Target, the bacterial phosphoesterase HXTX (possibly one domain of it): MKTLHPLILTAKIADADLQPFDDLRQKHFPPDRNFLRAHLTMFHRLPGEYIDKIIEDLQDVAEVHSATAEVSGIRHLGAGVAFTITSPELLEIHLRLKQVWRPWLGGQDMQKWQPHITIQNKVSRTTADATYQKLAAEFRPHSIEIVGLDLWRYMGGPWEHNTSQAFRPWLDR

Starting minibinder: QYYFPHSGSYSYPELRRYLQEQGVDVELLARMDDDEAWRYLRRKLPDVDLDDDDDFDDIVFAVYEQ

In silico complex, binder last:
Amino acid sequence: MKTLHPLILTAKIADADLQPFDDLRQKHFPPDRNFLRAHLTMFHRLPGEYIDKIIEDLQDVAEVHSATAEVSGIRHLGAGVAFTITSPELLEIHLRLKQVWRPWLGGQDMQKWQPHITIQNKVSRTTADATYQKLAAEFRPHSIEIVGLDLWRYMGGPWEHNTSQAFRPWLDR
Amino acid sequence: QYYFPHSGSYSYPELRRYLQEQGVDVELLARMDDDEAWRYLRRKLPDVDLDDDDDFDDIVFAVYEQ
Repeated sequence: MKTLHPLILTAKIADADLQPFDDLRQKHFPPDRNFLRAHLTMFHRLPGEYIDKIIEDLQDVAEVHSATAEVSGIRHLGAGVAFTITSPELLEIHLRLKQVWRPWLGGQDMQKWQPHITIQNKVSRTTADATYQKLAAEFRPHSIEIVGLDLWRYMGGPWEHNTSQAFRPWLDR
Repeated sequence: QYYFPHSGSYSYPELRRYLQEQGVDVELLARMDDDEAWRYLRRKLPDVDLDDDDDFDDIVFAVYEQ
């Protein structure tokens, strides 16, 4: 499919859990190229002309409780650094949406999904090496909460928020 | 250069020159669908991480609109 008005789907991370990654992104991402806060992309190019169907599908899969994800590692991107994210629950949601949306997906979204949060890109290899070594030495695995899904319109660099689908909170939390 | 210069969609003339310097046929790319474009650009730009921070979206947005 040729998509002229792509939509992006991200996992919605609880604000307190997202903030440390966004702080690192503000510090390490080149400011003249940083249009976005820290984020966890699930699908990069969904067809904007089918947005009503996409919202319905998001509502259907969002009938779940909030999920836990693990920040399980750190990855060198060549020109930056990202944190690796692991979540069986989020992977299940991703697989369900991928099955429904398969006729719309291009090669980028058909590949094996490797969830991550980028805090640096678009820098020299030398700069990325230094950031990676520092953050890897400090890295400790920890948990974050996924509280929903966010849908965005691609605007030629920056993203425009369209809608959120909240997961159900746990009664004891 | 292991990362192409852009600051979003408004850099098209600069992006077009970069793509042509890397051997990308921009007119052919403009006629491709997303799956064809993904495979083509991965072959032509092996040192670019197209999967991160919308680099694929930035390229095809600039090219498809022209």

Every structure and every change in binding described here is computed, not measured.

## Tyr3 and Asp57

The binder's Asp57 forms a salt bridge with the target's Arg45 and rests on Tyr154, while its Tyr3 has no steady partner. Do Tyr3→Lys and Asp57→Arg leave binding better or worse?

Worse, by prediction. Arg57 reaches the target's Ile8 and His44 backbone but loses Arg45, plausibly because like charges repel.

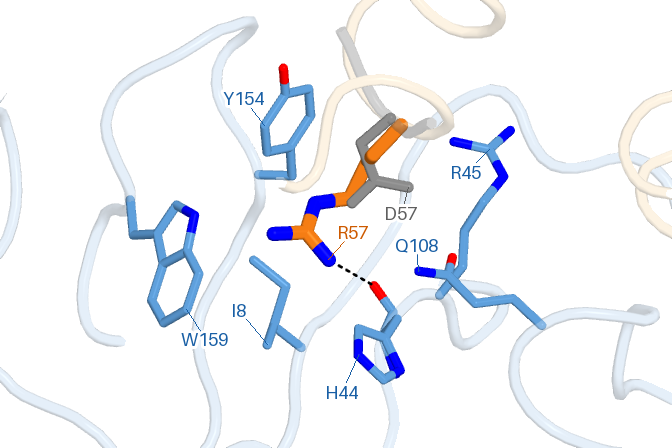
Asp57→Arg near the target's His44, Arg45 and Tyr154, with the old side chain gray, the new orange and target residues blue. Dashes in these pictures mark polar contacts in a single prediction; the description keeps to bonds found in a majority of the models.

## Arg31 and Asp53

Arg31 grazes the target's Lys2; Asp53 pairs with its Arg25 and lies against Phe29. Does a variant with Arg31→Gln and Asp53→Glu enhance binding?

No, predicted binding is about unaltered, and the starting design remains the current lead. Glu53 keeps the charge and both partners.

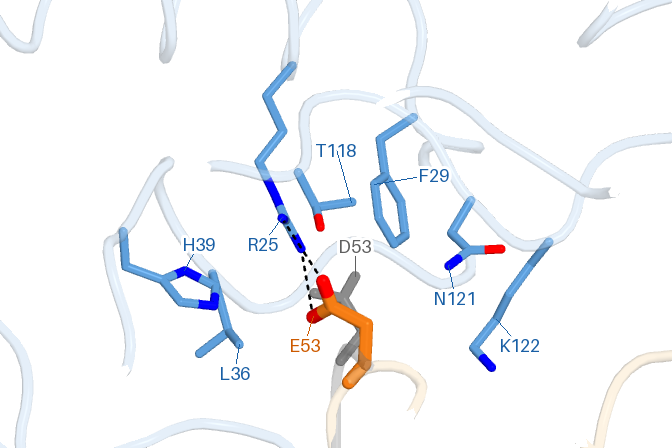
Asp53→Glu near the target's Arg25 and Phe29.

## Asp34 and Tyr64

Asp34, in the third helix, grips the target's first three residues and forms a salt bridge with Arg45. Tyr64 leans on the target's Lys2 and Leu4. Are Asp34→Phe and Tyr64→Glu likely to make the binder stickier?

No, likely far less sticky. No reliable complex emerges, though phenylalanine clearly cannot supply aspartate's charge or side-chain hydrogen bonds.

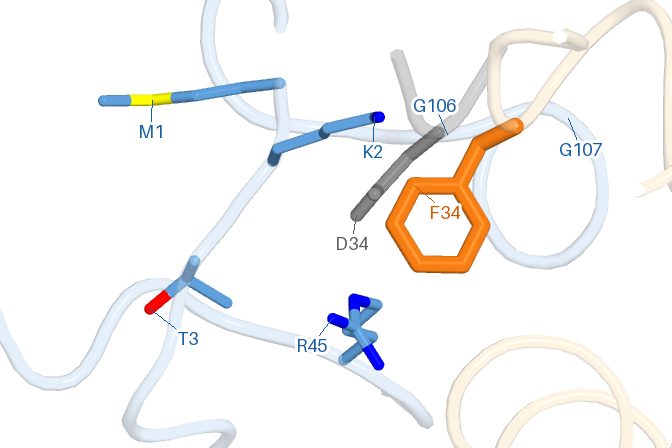
Asp34→Phe near the target's Met1, Thr3 and Arg45.

## Ala30 and Asp51

Ala30's backbone binds the target's Lys2, and the loop residue Asp51 hydrogen-bonds to the target's His44, Gln108 and Gln111. Suppose we introduce Ala30→Ile and Asp51→Gln. What happens?

Binding is predicted to weaken. Ile30 keeps its bond, but Gln51 trades hydrogen bonds to the two glutamine side chains for a backbone bond and packing, perhaps a poorer fit.

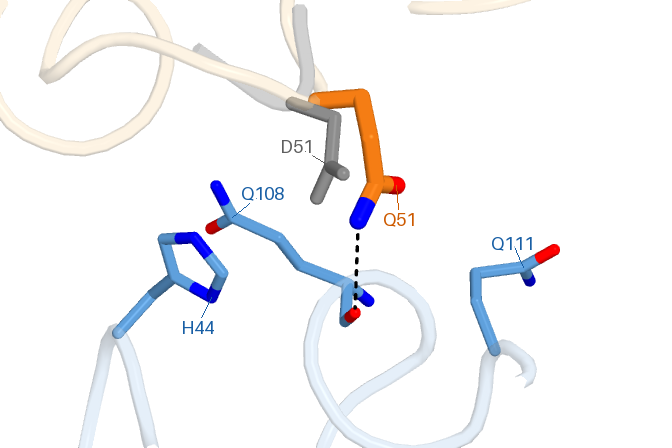
Asp51→Gln near the target's His44, Gln108 and Gln111.

## Asp33 and Phe56

Asp33 touches the target's Met1 and Lys2; Phe56, in the last helix, lies against its Arg45 and Gln108. Do Asp33→Glu and Phe56→Trp improve or worsen binding?

They worsen it greatly in the prediction. The placement is too uncertain to read contacts, although tryptophan may be too bulky here.

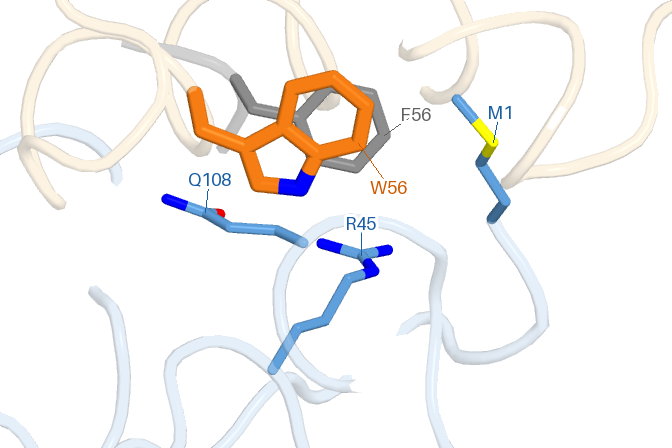
Phe56→Trp near the target's Met1, Arg45 and Gln108.

## Phe56 and Tyr64

These two rings cover the target's Arg45 and Gln108, and its Lys2 and Leu4, respectively. If the current lead acquires Phe56→Gln and Tyr64→Pro, which way does binding move?

Sharply downward, most likely, with no dependable pose. Both rings are gone, and proline may also distort the helix.

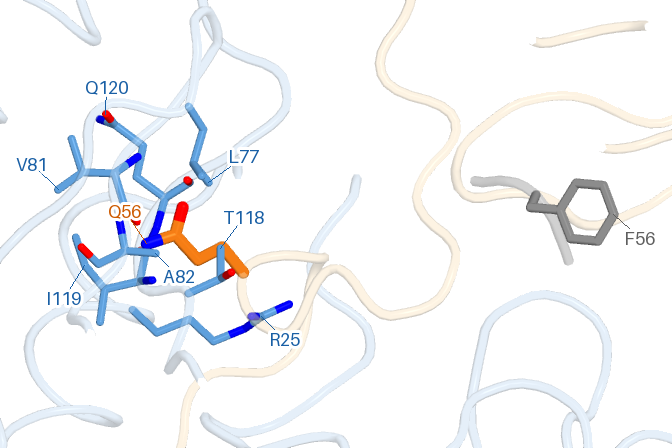
Phe56→Gln, with the variant laid onto the earlier design's pose, near the target's Arg25, Leu77 and Thr118.

## Asp34 and Phe56

Both residues contact the target's Arg45, one by charge and one by packing. Is binding better or worse with Asp34→Gln and Phe56→Ser?

Far worse, as modelled. The binder finds no convincing placement, possibly because Arg45 loses two partners at once.

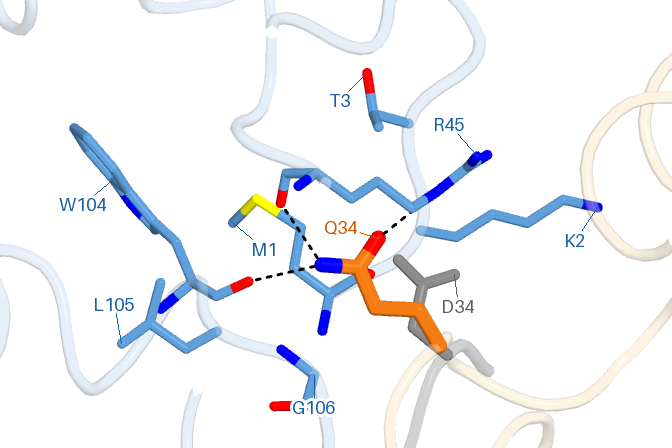
Asp34→Gln near the target's Met1, Thr3 and Arg45.

## Pro5, Ser7, Asp34 and Asp57

Pro5 has no steady contact, Ser7 brushes the target's Phe35, and both aspartates pair with its Arg45. Do Pro5→Asp, Ser7→Pro, Asp34→Asn and Asp57→Thr enhance binding?

No, predicted binding drops steeply, and the pose is unreliable. Removing both salt bridges is a plausible cause, but the loop changes could also matter.

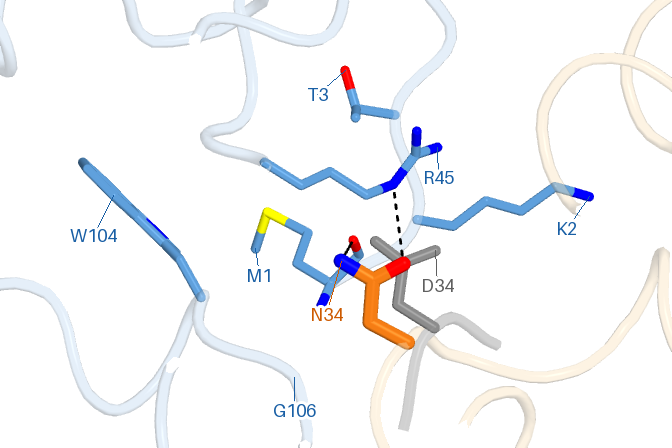
Asp34→Asn near the target's Met1, Thr3 and Arg45.

## Asp51 and Asp57

Asp51 bonds to the target's His44, Gln108 and Gln111, and Asp57 to its Arg45. Will Asp51→Ala and Asp57→Glu make the binder stickier?

No, likely much less sticky. Ala51 loses those hydrogen bonds, and Glu57 keeps only the target's Tyr154. Preserving a charge does not guarantee preserving its salt bridge.

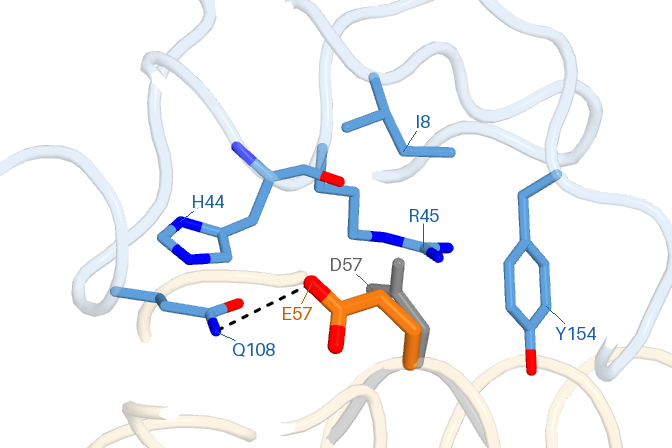
Asp57→Glu near the target's Arg45 and Tyr154.

## Tyr3 and Asp57 again

Recall that Tyr3 lacks a steady partner, while Asp57 meets the target's Arg45 and Tyr154. What would Tyr3→Pro and Asp57→Asn do?

Binding would likely improve, and this variant becomes the current lead. Asn57 hydrogen-bonds to the target's Arg45 and His44 backbone while retaining Tyr154. A short amide, both donor and acceptor, seems to suit this spot, though Pro3 may contribute by stiffening its loop.

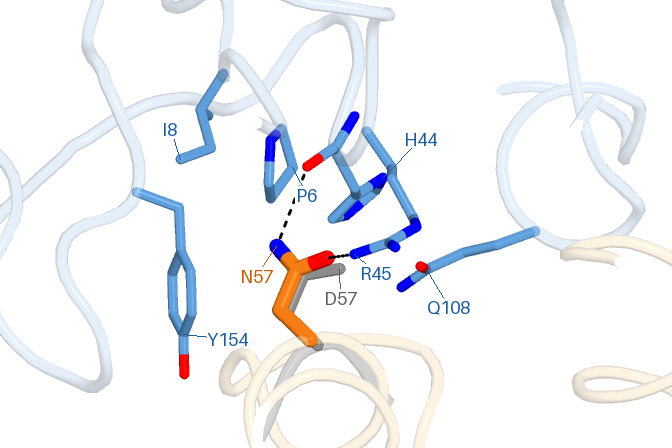
Asp57→Asn near the target's His44, Arg45 and Tyr154.

## Ser9 and Asp34

In the current lead, Ser9 makes a backbone bond with the target's Gly156, and Asp34 still pairs with its Arg45. Do Ser9→Asn and Asp34→Tyr help or hurt?

They hurt badly, by prediction. Asn9 loses its bond, and Tyr34 offers Arg45 a hydrogen bond without a charge. Every replacement of Asp34 so far has fared poorly, although none came alone.

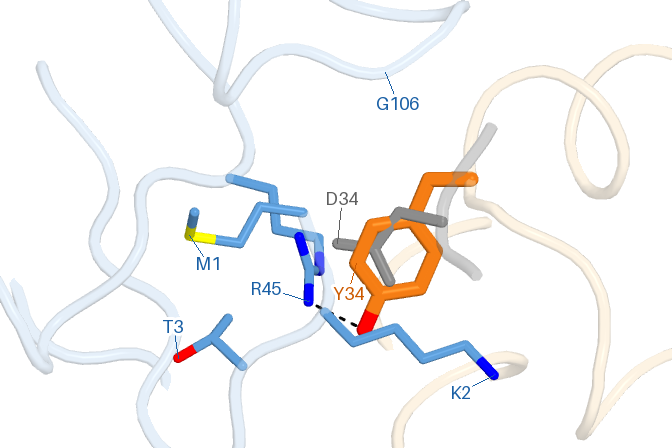
Asp34→Tyr near the target's Met1, Lys2 and Arg45.

## Asp52 and the last helix

Asp52 bonds to the target's His116, Thr118 and Asn121. Val60 grazes the target's Arg45, Phe61 covers Tyr154 and Gly156, and Tyr64 meets Lys2 and Leu4. Where does binding go with Asp52→Glu, Val60→Leu, Phe61→Tyr and Tyr64→Arg?

Upward, most likely, and all four carry forward. Glu52 gives up Asn121, keeps its other bonds and reaches the target's Leu77. Leu60 settles against Arg45, and Tyr61 retains its partners. Arg64 bonds to the target's Thr3 backbone despite the positive Lys2 and Arg45 nearby. Longer reach may help, but the credit cannot be divided.

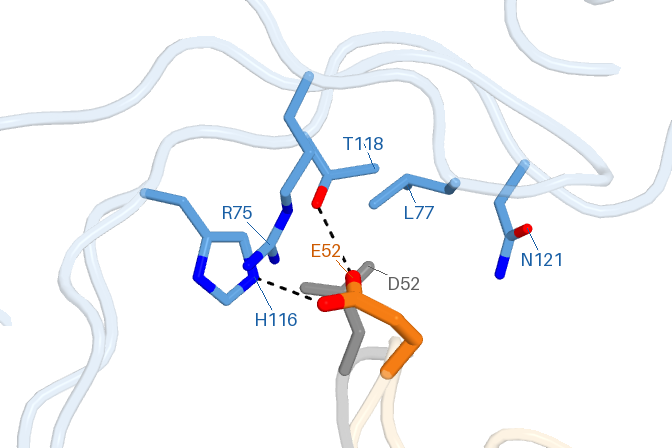
Asp52→Glu near the target's Leu77, His116 and Thr118.

## Ser7 and Tyr10

In the binder's first loop, Ser7 now skims the target's Arg33, and Tyr10 holds nothing steadily. Do Ser7→Leu and Tyr10→Gly leave binding better or worse?

Better, as modelled, and both join the current lead. Leu7 lies against the target's Lys122 and makes a backbone bond to Arg33. Gly10 only brushes the target's Phe35, but its flexibility might help the loop settle.

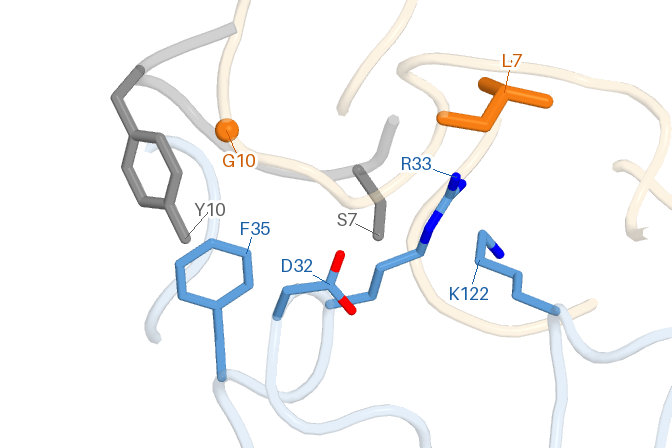
Ser7→Leu and Tyr10→Gly near the target's Arg33, Phe35 and Lys122.

## Asp35, Glu52, Tyr61 and Arg64

Asp35 meets the target's Gly106 and Gly107, Glu52 bonds to His116 and Thr118, Tyr61 covers Tyr154 and Gly156, and Arg64 holds the Thr3 backbone. Do Asp35→Asn, Glu52→Thr, Tyr61→Ile and Arg64→Val enhance binding?

No, they greatly reduce predicted binding. Asn35 keeps its contacts, but Thr52 and Val64 lose their hydrogen bonds and Ile61 loses Gly156. These shorter side chains probably fall short of their partners.

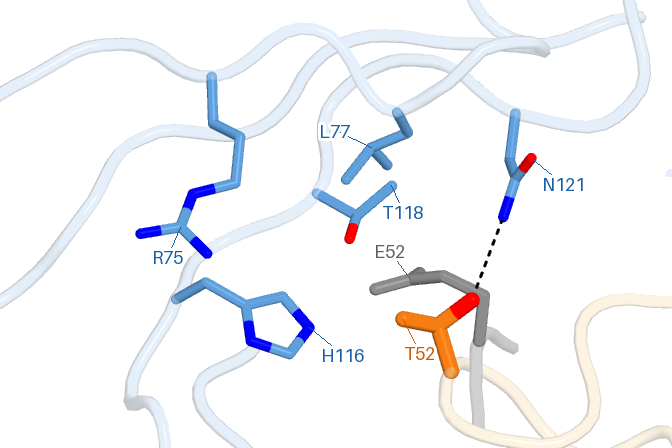
Glu52→Thr near the target's Leu77, His116 and Thr118.

## Tyr2, Asp51, Asp58 and Glu65

Tyr2 nestles against the target's Ala79, Lys122 and Val123. Asp51 bonds to the target's Gln108 and Gln111, Asp58 bonds to Tyr154, and Glu65 grazes Leu4. Are Tyr2→Phe, Asp51→Glu, Asp58→Thr and Glu65→Ser likely to add stickiness?

No, likely a large loss. Phe2 leaves Ala79 and Val123, Glu51 drops Gln108, and Ser65 has no steady contact, while Thr58 keeps its bonds. The binder's Leu7 and Tyr12 also lose hydrogen bonds, suggesting that its N-terminal segment shifts.

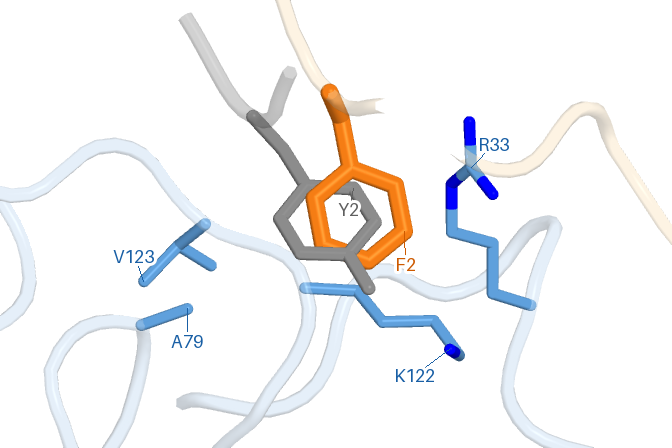
Tyr2→Phe near the target's Ala79, Lys122 and Val123.

## His6 and Asp51

His6 skims the target's Arg33, and Asp51 holds its Gln108 and Gln111. Suppose we try His6→Ser and Asp51→Ser. What follows?

Binding would probably weaken. Ser6 gains a bond to the target's Asp32 backbone, but Ser51 bonds to neither glutamine. With longer and shorter replacements both faring poorly, aspartate seems to have the reach and charge this position needs.

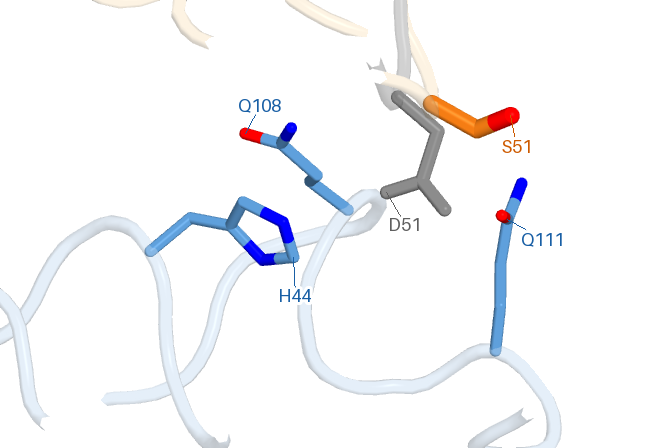
Asp51→Ser near the target's His44, Gln108 and Gln111.

## Arg31 and Met32

Both sit around the end of the second helix and only graze the target's Lys2. Do Arg31→Ala and Met32→Phe improve or worsen binding?

They worsen it, by prediction. The local contacts stay the same and do not explain why, though the binder's Leu7 loses its bond to the target's Arg33.

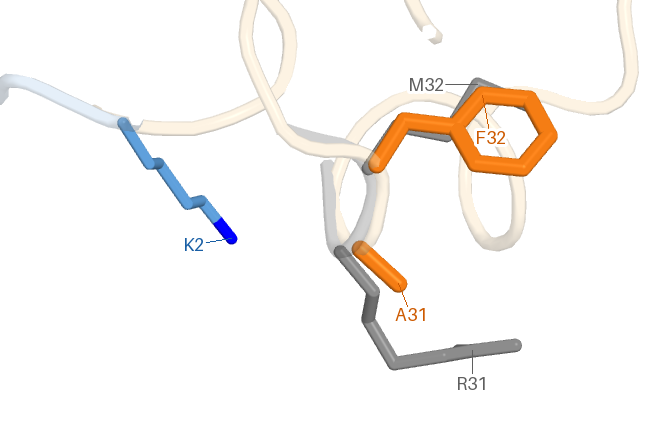
Arg31→Ala and Met32→Phe near the target's Lys2.

## Tyr2 and Tyr61

Tyr2 rests on the target's Ala79, Lys122 and Val123, and Tyr61 on its Tyr154 and Gly156. With Tyr2→Asp and Tyr61→Phe, which way does binding move?

Downward, most likely. Phe61 keeps its partners, but Asp2 has no steady contact, and the binder's Leu7 and Tyr12 again lose bonds. Tyr2 may anchor that whole segment.

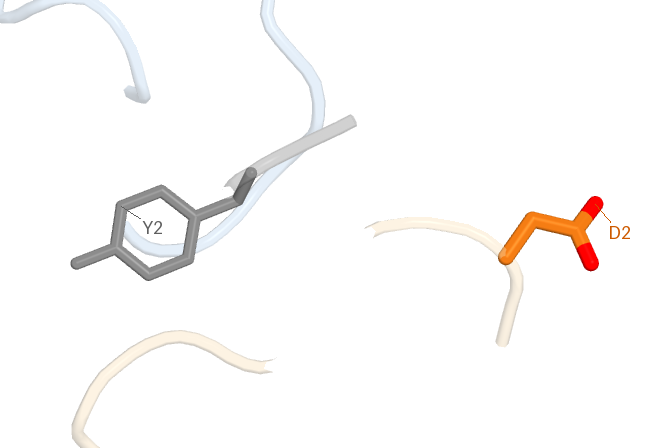
Tyr2→Asp, with the old binder laid onto the new pose and no target residue close enough to draw.

## What the predictions favor

The best design carries Tyr3→Pro, Ser7→Leu, Tyr10→Gly, Asp52→Glu, Asp57→Asn, Val60→Leu, Phe61→Tyr and Tyr64→Arg. Its interface is confidently modelled, and it is predicted to bind far better than the starting design.

Final sequence: QYPFPHLGSGSYPELRRYLQEQGVDVELLARMDDDEAWRYLRRKLPDVDLDEDDDFNDILYAVREQ

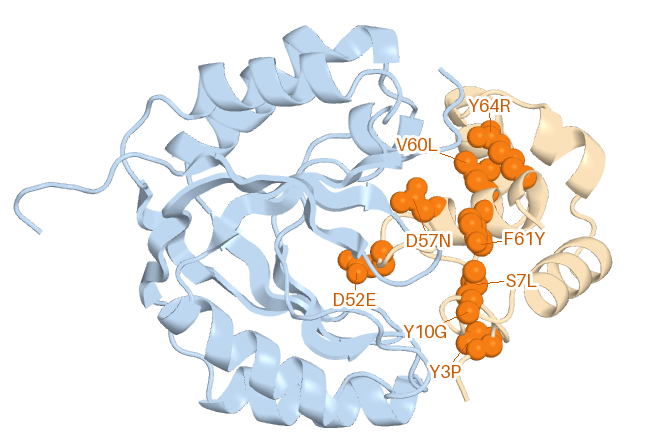
The final complex, with the target pale blue, the binder pale orange and side chains that differ from the start as orange spheres.

Since mutations always came in groups, each preference is an inference. Around the target's Arg45, the predictions favor the binder's Asp34 for charge, Asn57 for hydrogen bonds, and Phe56 and Leu60 for packing. In the acidic loop, they favor a short carboxylate at 51 for the target's Gln108 and Gln111, and a longer one at 52 for its His116 and Thr118. A ring at 61 suits the target's Tyr154 and Gly156, Arg64 reaches its Thr3 backbone, and Tyr2 and Leu7 supply packing against its Lys122.

The predictions argue against neutralizing Asp34, replacing Tyr2, Asp51 or Phe56, putting a long charged side chain at 57, or placing short, branched residues at 52, 61 and 64 together.